Student: The target is the chaperone modulatory protein CbpM from Betaproteobacteria: MRTPNQRHSHEEWEHTTEEVDLKIVQLAVMCNIRLLEPGVINRVLDNDTSLCHSDHQGAFEQLRGMVFLHYEIQKRLAGELGAADAAEVVARVRQHLLVRVGTQLGTPR
The starting nanobody, numbered sequentially along its chain, is: QVQLQESGGGLVQAGGSLRLSCAVSGIKLRYAIVYWYRQAPGKQRELVAIITVDGDAHYADSAKGRFTISRDNTKNTVYLQMDNLKPEDTAVYYCNAAIVLQEYWGQGTQVTVSS

Predicted complex (target, then binder):
Amino acid sequence: MRTPNQRHSHEEWEHTTEEVDLKIVQLAVMCNIRLLEPGVINRVLDNDTSLCHSDHQGAFEQLRGMVFLHYEIQKRLAGELGAADAAEVVARVRQHLLVRVGTQLGTPR
Amino acid sequence: QVQLQESGGGLVQAGGSLRLSCAVSGIKLRYAIVYWYRQAPGKQRELVAIITVDGDAHYADSAKGRFTISRDNTKNTVYLQMDNLKPEDTAVYYCNAAIVLQEYWGQGTQVTVSS
Repeated sequence: MRTPNQRHSHEEWEHTTEEVDLKIVQLAVMCNIRLLEPGVINRVLDNDTSLCHSDHQGAFEQLRGMVFLHYEIQKRLAGELGAADAAEVVARVRQHLLVRVGTQLGTPR
Repeated sequence: QVQLQESGGGLVQAGGSLRLSCAVSGIKLRYAIVYWYRQAPGKQRELVAIITVDGDAHYADSAKGRFTISRDNTKNTVYLQMDNLKPEDTAVYYCNAAIVLQEYWGQGTQVTVSS
């Protein structure tokens, strides 16, 4: 039987997820990328360097790296908390960040 | 514009099987985490299954051993194979696709399991 102290709290997972997603927001702003426009994240992951001026390619590479880290965290989150709790953490962080920074990301209209 | 369309629901006898589909347009599904939820009348919506970007599947306890989530990225579609259905599986089933800071919902498909 595993010890209780090996489980991450809901709060610890929210913090970790939020830190990564906040960095994604900051990097998208640096690159002048409208992250919330439908399909833009797909283009970032496909390494569409035309989204970002040559002066900001280092930030674009970091943005891609942080998006991949986001998915790795979600994989671990689902494995550790179970499906229902994982979905709740992700939804709560998404909503919290959109309230704080949604306008900076180019809210879709 | 992004659209998610569930299909494959219907009426089935207990012990039967259904395969639900969630067809996605407007985004590449290969970069999305996809969830199946269900909601029965008078109950809260509950998670049924998750499939990650890597293709790993996770299930709610009520679904383990009976349901299988899968994806076909070439068809931009996620599936929920439901076997050994029980009356308590009766619900509207929804797909939800999440891509960093964004989520999209389908309108749902009704599954009704008669005894």
All structures and binding effects here are computed rather than measured.

Is D56R in the binder a predicted improvement or a regression over the parent, our best design so far?

Tutor: A regression. D56 in CDR2 forms a salt bridge with the target's K75, and the mutant cannot be placed on the target with confidence. Arginine puts a positive charge beside that lysine, probably turning attraction into repulsion.

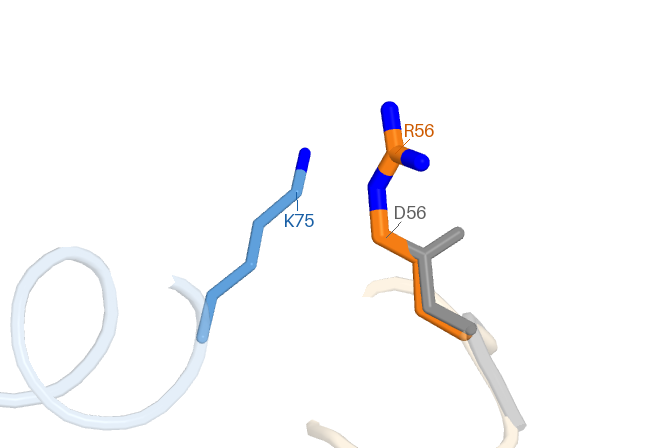
D56R near the target's K75, with the mutant laid onto the parent's pose and the old side chain gray, the new one orange and target residues blue. Here and below, any dashes link polar atoms that lie close in one sampled model; some don't hold up in repeat predictions, and the text doesn't count them.

Student: Does Y31F reduce predicted binding?

Tutor: Yes, it does. Y31 in CDR1 rests against the target's N42, L45 and D46, with hydrogen bonds to D46 and, through a backbone atom, to Y71. The mutant has no reliable pose. Phenylalanine lacks only the hydroxyl, so the bond to D46 likely matters.

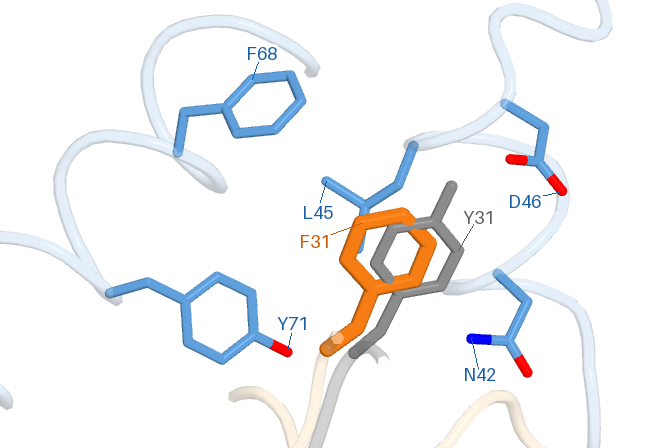
Y31F with target residues N42, L45, D46, F68 and Y71.

Student: If the parent acquires I99S, which way would binding move?

Tutor: Upward, by the prediction, so this becomes the parent. I99 in CDR3 leans on the target's I41, whereas serine only grazes I41 and Y71. Elsewhere, the binder's H58 gains contact with target A83, and its K28 eases away from N42. A smaller residue may let the binder settle better, though the contacts don't establish that.

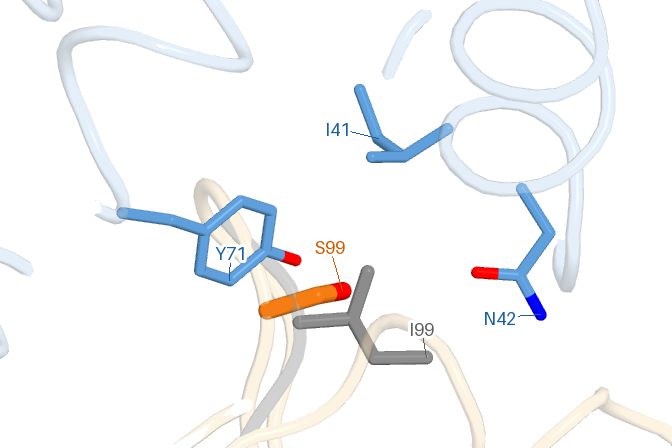
I99S with target residues I41, N42 and Y71.

Student: Is Y35M expected to be an improvement or a regression?

Tutor: A large regression. The binder's Y35, at the end of CDR1, covers A87 on a target helix, and with methionine no dependable pose emerges. A flexible chain may be a poor substitute for a broad, rigid ring over such a small residue.

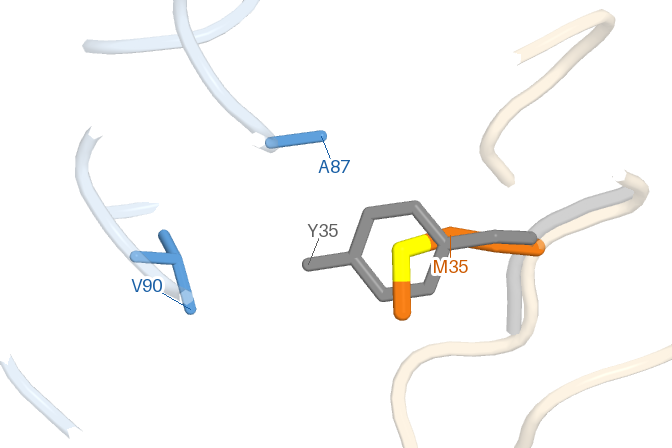
Y35M with target residues A87 and V90.

Student: Does Q102G weaken modelled binding?

Tutor: Yes, sharply. Q102 in CDR3 hydrogen-bonds to the backbone of the target loop at L35, L36 and E37. The glycine mutant has no trustworthy placement. Removing the side chain probably costs that anchor and may also make CDR3 floppier.

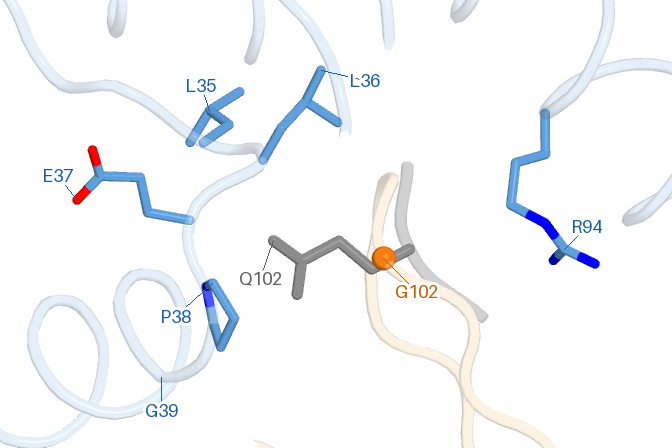
Q102G with the target's L35 to G39 stretch and R94.

Student: Suppose the parent takes I33V. Where does predicted binding go?

Tutor: Up, and we carry it forward. I33 in CDR1 touches the target's Y71 and Q74, while valine keeps only Y71. It is still branched and hydrophobic but one carbon shorter, which may fit this space more comfortably.

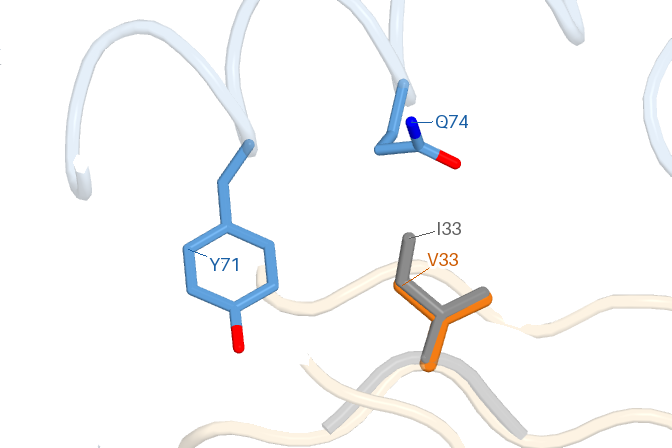
I33V with target residues Y71 and Q74.

Student: Is Y35Q/Y59F a predicted gain or loss?

Tutor: A large loss. Glutamine at binder position 35 hardly reaches the target's A87, which tyrosine covers. Position 59 in CDR2 only brushes target A83 with either ring, and the binder's S99 draws closer to I41. Given Y35M, I suspect the loss of Y35, but the swaps aren't separated.

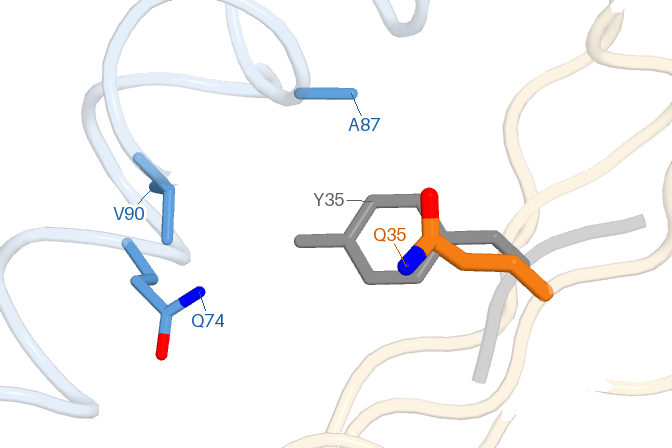
The Y35Q swap of Y35Q/Y59F, with target residues Q74, A87 and V90.

Student: Does A98G/Y104S lower predicted binding?

Tutor: Yes, greatly, and the mutant's pose is uncertain. In the parent, these CDR3 residues make only glancing contact, A98 with the target's R94 and Y104 with its P38. That doesn't explain so large a drop. Either or both may help hold the loop's shape.

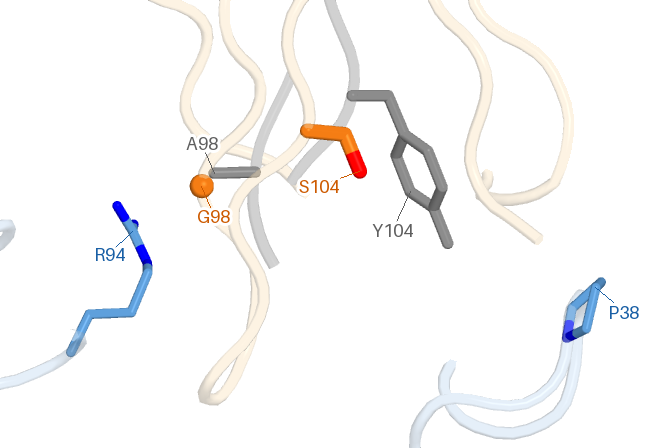
A98G/Y104S with target residues P38 and R94.

Student: With H58N in the parent, which direction would binding take?

Tutor: Steeply downward, the prediction says. H58 in CDR2 lies against the target's A78 and A83, and so does asparagine, so the contacts leave this unexplained. Perhaps a ring covers these small nonpolar residues better than a short amide does.

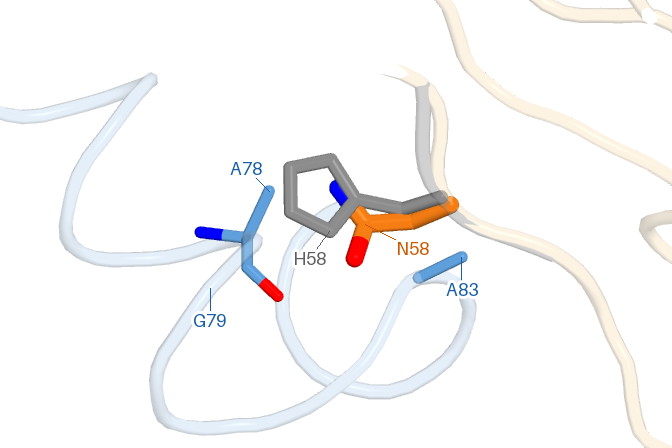
H58N with target residues A78, G79 and A83.

Student: Is H58N/E103D modelled as better or worse than the parent?

Tutor: Far worse. N58 again keeps its alanine neighbors. In CDR3, D103 preserves the contact and salt bridge that E103 makes with the target's R94, while the binder's V100 loses touch with I41. H58N alone already does badly, so this says little about shortening the acid.

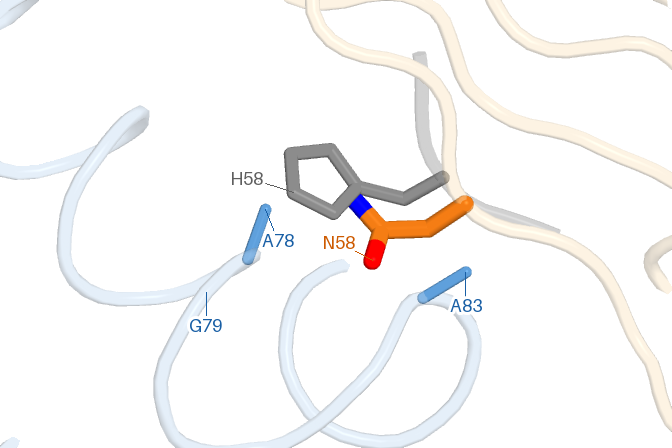
The H58N swap of H58N/E103D, with target residues A78, G79 and A83.

Student: Does Y35L/D56W cut predicted binding?

Tutor: Yes, heavily, leaving no credible pose. The binder gives up both the ring over the target's A87 and an acid paired with K75. Each position has already suffered from a single swap, so both may contribute.

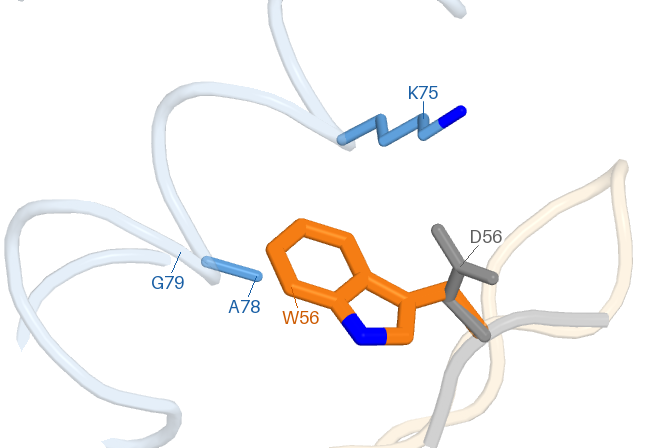
The D56W swap of Y35L/D56W, with target residues K75, A78 and G79.

Student: If the parent gains H58Y/Q102E, how should binding respond?

Tutor: It is predicted to rise, making this the new parent. Y58 lies along the target's K75 and A78, where histidine touches A78 and A83. E102 trades glutamine's hydrogen bonds to the L35 and E37 backbone for one to the G39 backbone, and nestles against L36 and P38.

The binder's V2 and I27 also meet P38, and its Y35 gains a hydrogen bond to Q74, though V100 leaves the target's I24. The interface seems to resettle favorably, but neither swap can take the credit alone.

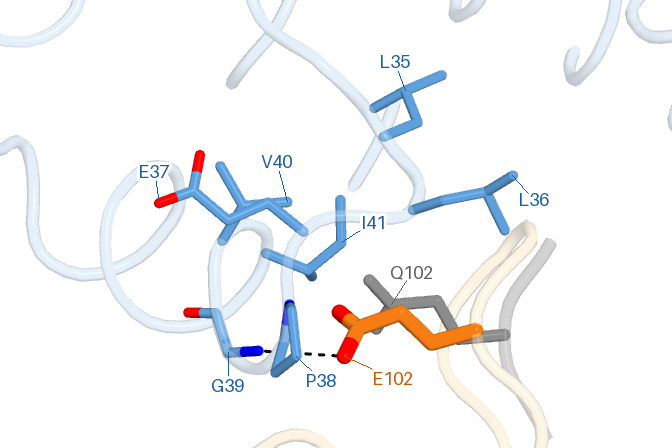
The Q102E swap of H58Y/Q102E, with the target's L35 to I41 stretch.

Student: Is V100W a predicted improvement or a regression?

Tutor: Neither; it performs about on par, so the parent stays. V100 in CDR3 contacts the target's I41 and H70, with a backbone hydrogen bond to R94. Tryptophan keeps I41 and H70, reaches I24, V25, L35, L36 and L105, and hydrogen-bonds to D21.

Its neighbors shift too: the binder's S99 loses I41 and L101 exchanges L35 for R94, among other changes. This largely hydrophobic pocket seems to have room, but rearrangement may cancel the benefit of filling it.

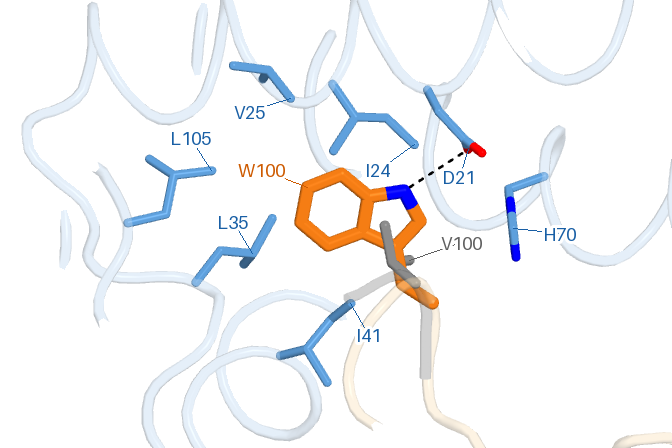
V100W with target residues D21, I24, V25, L35, I41, H70 and L105.

Student: Does Y35V reduce computed binding?

Tutor: Yes, by a lot, and no convincing pose remains. The binder's Y35 now both covers the target's A87 and hydrogen-bonds to Q74. Valine is short and has no polar tip. Taken with the other swaps here, this suggests that tyrosine's shape and reach matter beyond simple hydrophobicity.

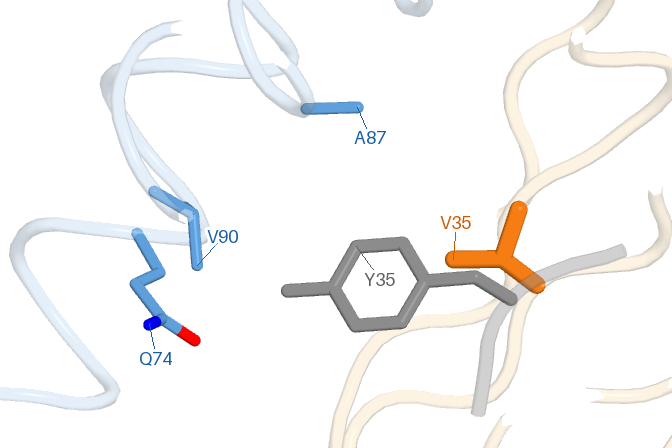
Y35V with target residues Q74, A87 and V90.

Student: Imagine V33G in the parent. Which way does binding go?

Tutor: Far downward, in the prediction. The binder's V33 presses against the target's Y71, which glycine scarcely meets. Y35 also loses its bond to Q74, and V2 and I27 leave P38. The binder's K28 gains a salt bridge to D46, but its D54 nears the like-charged E72. Position 33 seems to want a compact side chain that still reaches Y71.

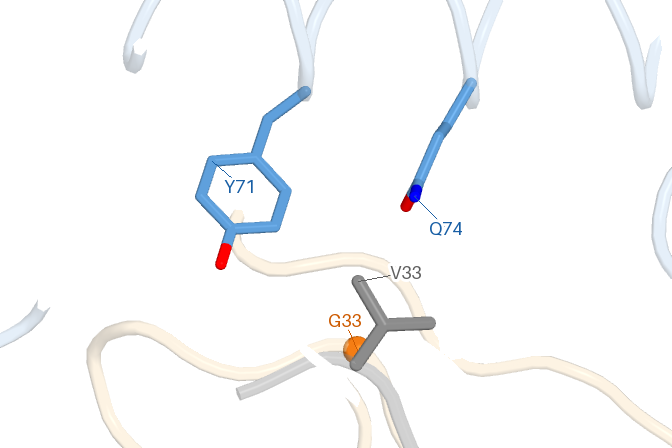
V33G with target residues Y71 and Q74.

Student: Is D54F expected to be a step up or down?

Tutor: Neither, and we keep D54. This CDR2 acid forms a salt bridge with the target's K75. Phenylalanine instead lies against Y71, E72 and K75, and the binder's V100 regains I24. The new packing plausibly offsets the lost charge pair, especially as D56 remains available to K75.

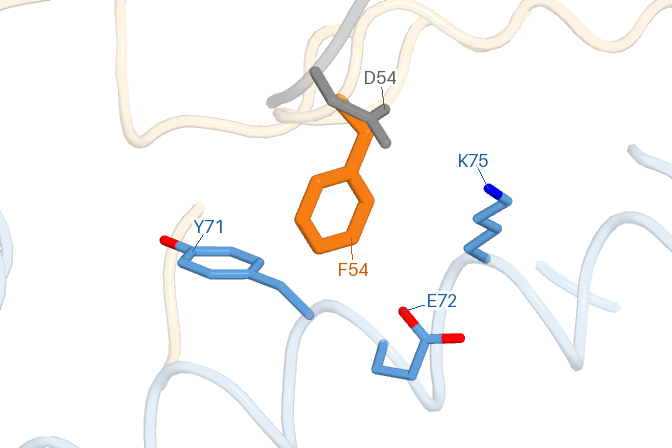
D54F with target residues Y71, E72 and K75.

Student: Does Y104F diminish predicted binding?

Tutor: Yes, it does. The binder's Y104 only skims the target's P38, and phenylalanine makes no consistent contact. V2 also loses P38 and D54 approaches the target's acidic E72, although V100 picks up I24. The hydroxyl may help position this edge of the binder, but the direct contact is too faint to settle that.

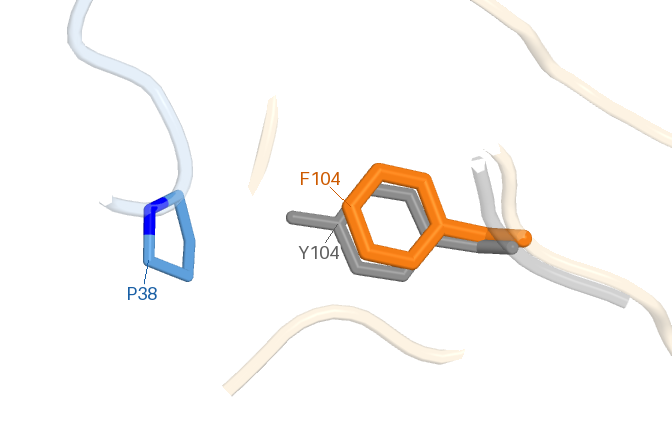
Y104F with the target's P38.

Student: If the parent picks up E102N, where would binding end up?

Tutor: Probably flat, by the prediction, so E102 stays. Glutamate touches the target's L36 and P38 and bonds to the G39 backbone. Asparagine touches L36 and bonds to its backbone instead, while the binder's V100 recovers I24. Since glutamine also serves and glycine fares badly, a polar group that reaches this loop seems to matter more than charge.

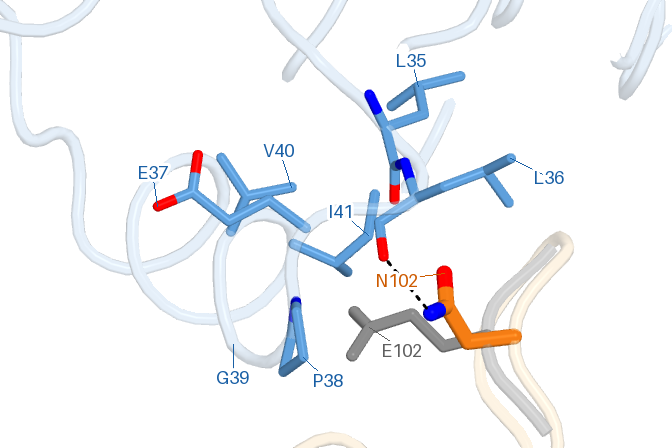
E102N with the target's L35 to I41 stretch.

Student: Which design is best overall?

Tutor: The one carrying I33V/H58Y/I99S/Q102E. It is predicted to bind far better than the start, with a confidently modelled interface: QVQLQESGGGLVQAGGSLRLSCAVSGIKLRYAVVYWYRQAPGKQRELVAIITVDGDAYYADSAKGRFTISRDNTKNTVYLQMDNLKPEDTAVYYCNAASVLEEYWGQGTQVTVSS

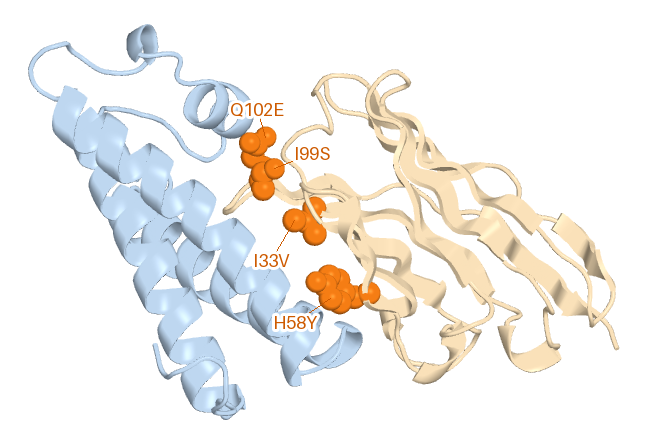
The whole final complex, with the target pale blue, the binder pale orange and the side chains that differ from the start as orange spheres.

Student: What does this target want from a binder?

Tutor: In CDR1, the predictions favor tyrosine at 31 beside the target's D46, a compact valine at 33 against Y71, and tyrosine at 35 spanning Q74 and A87. In CDR2, they favor an acid at 56 facing K75 and a ring at 58 over A78, while 54 accepts either aspartate or phenylalanine.

In CDR3, they favor a small serine at 99, a polar side chain at 102 that bonds to the target's L35 to G39 loop, and tyrosine at 104. Position 100 accepts valine or tryptophan, with no clear reward for bulk. The binder's L101 against L97 and L98, and its E103 paired with R94, also carry the modelled interface, though neither is varied alone.

The predictions argue against replacing Y35, removing the hydroxyl at 31 or 104, putting arginine at 56 or asparagine at 58, and stripping 33 or 102 down to glycine.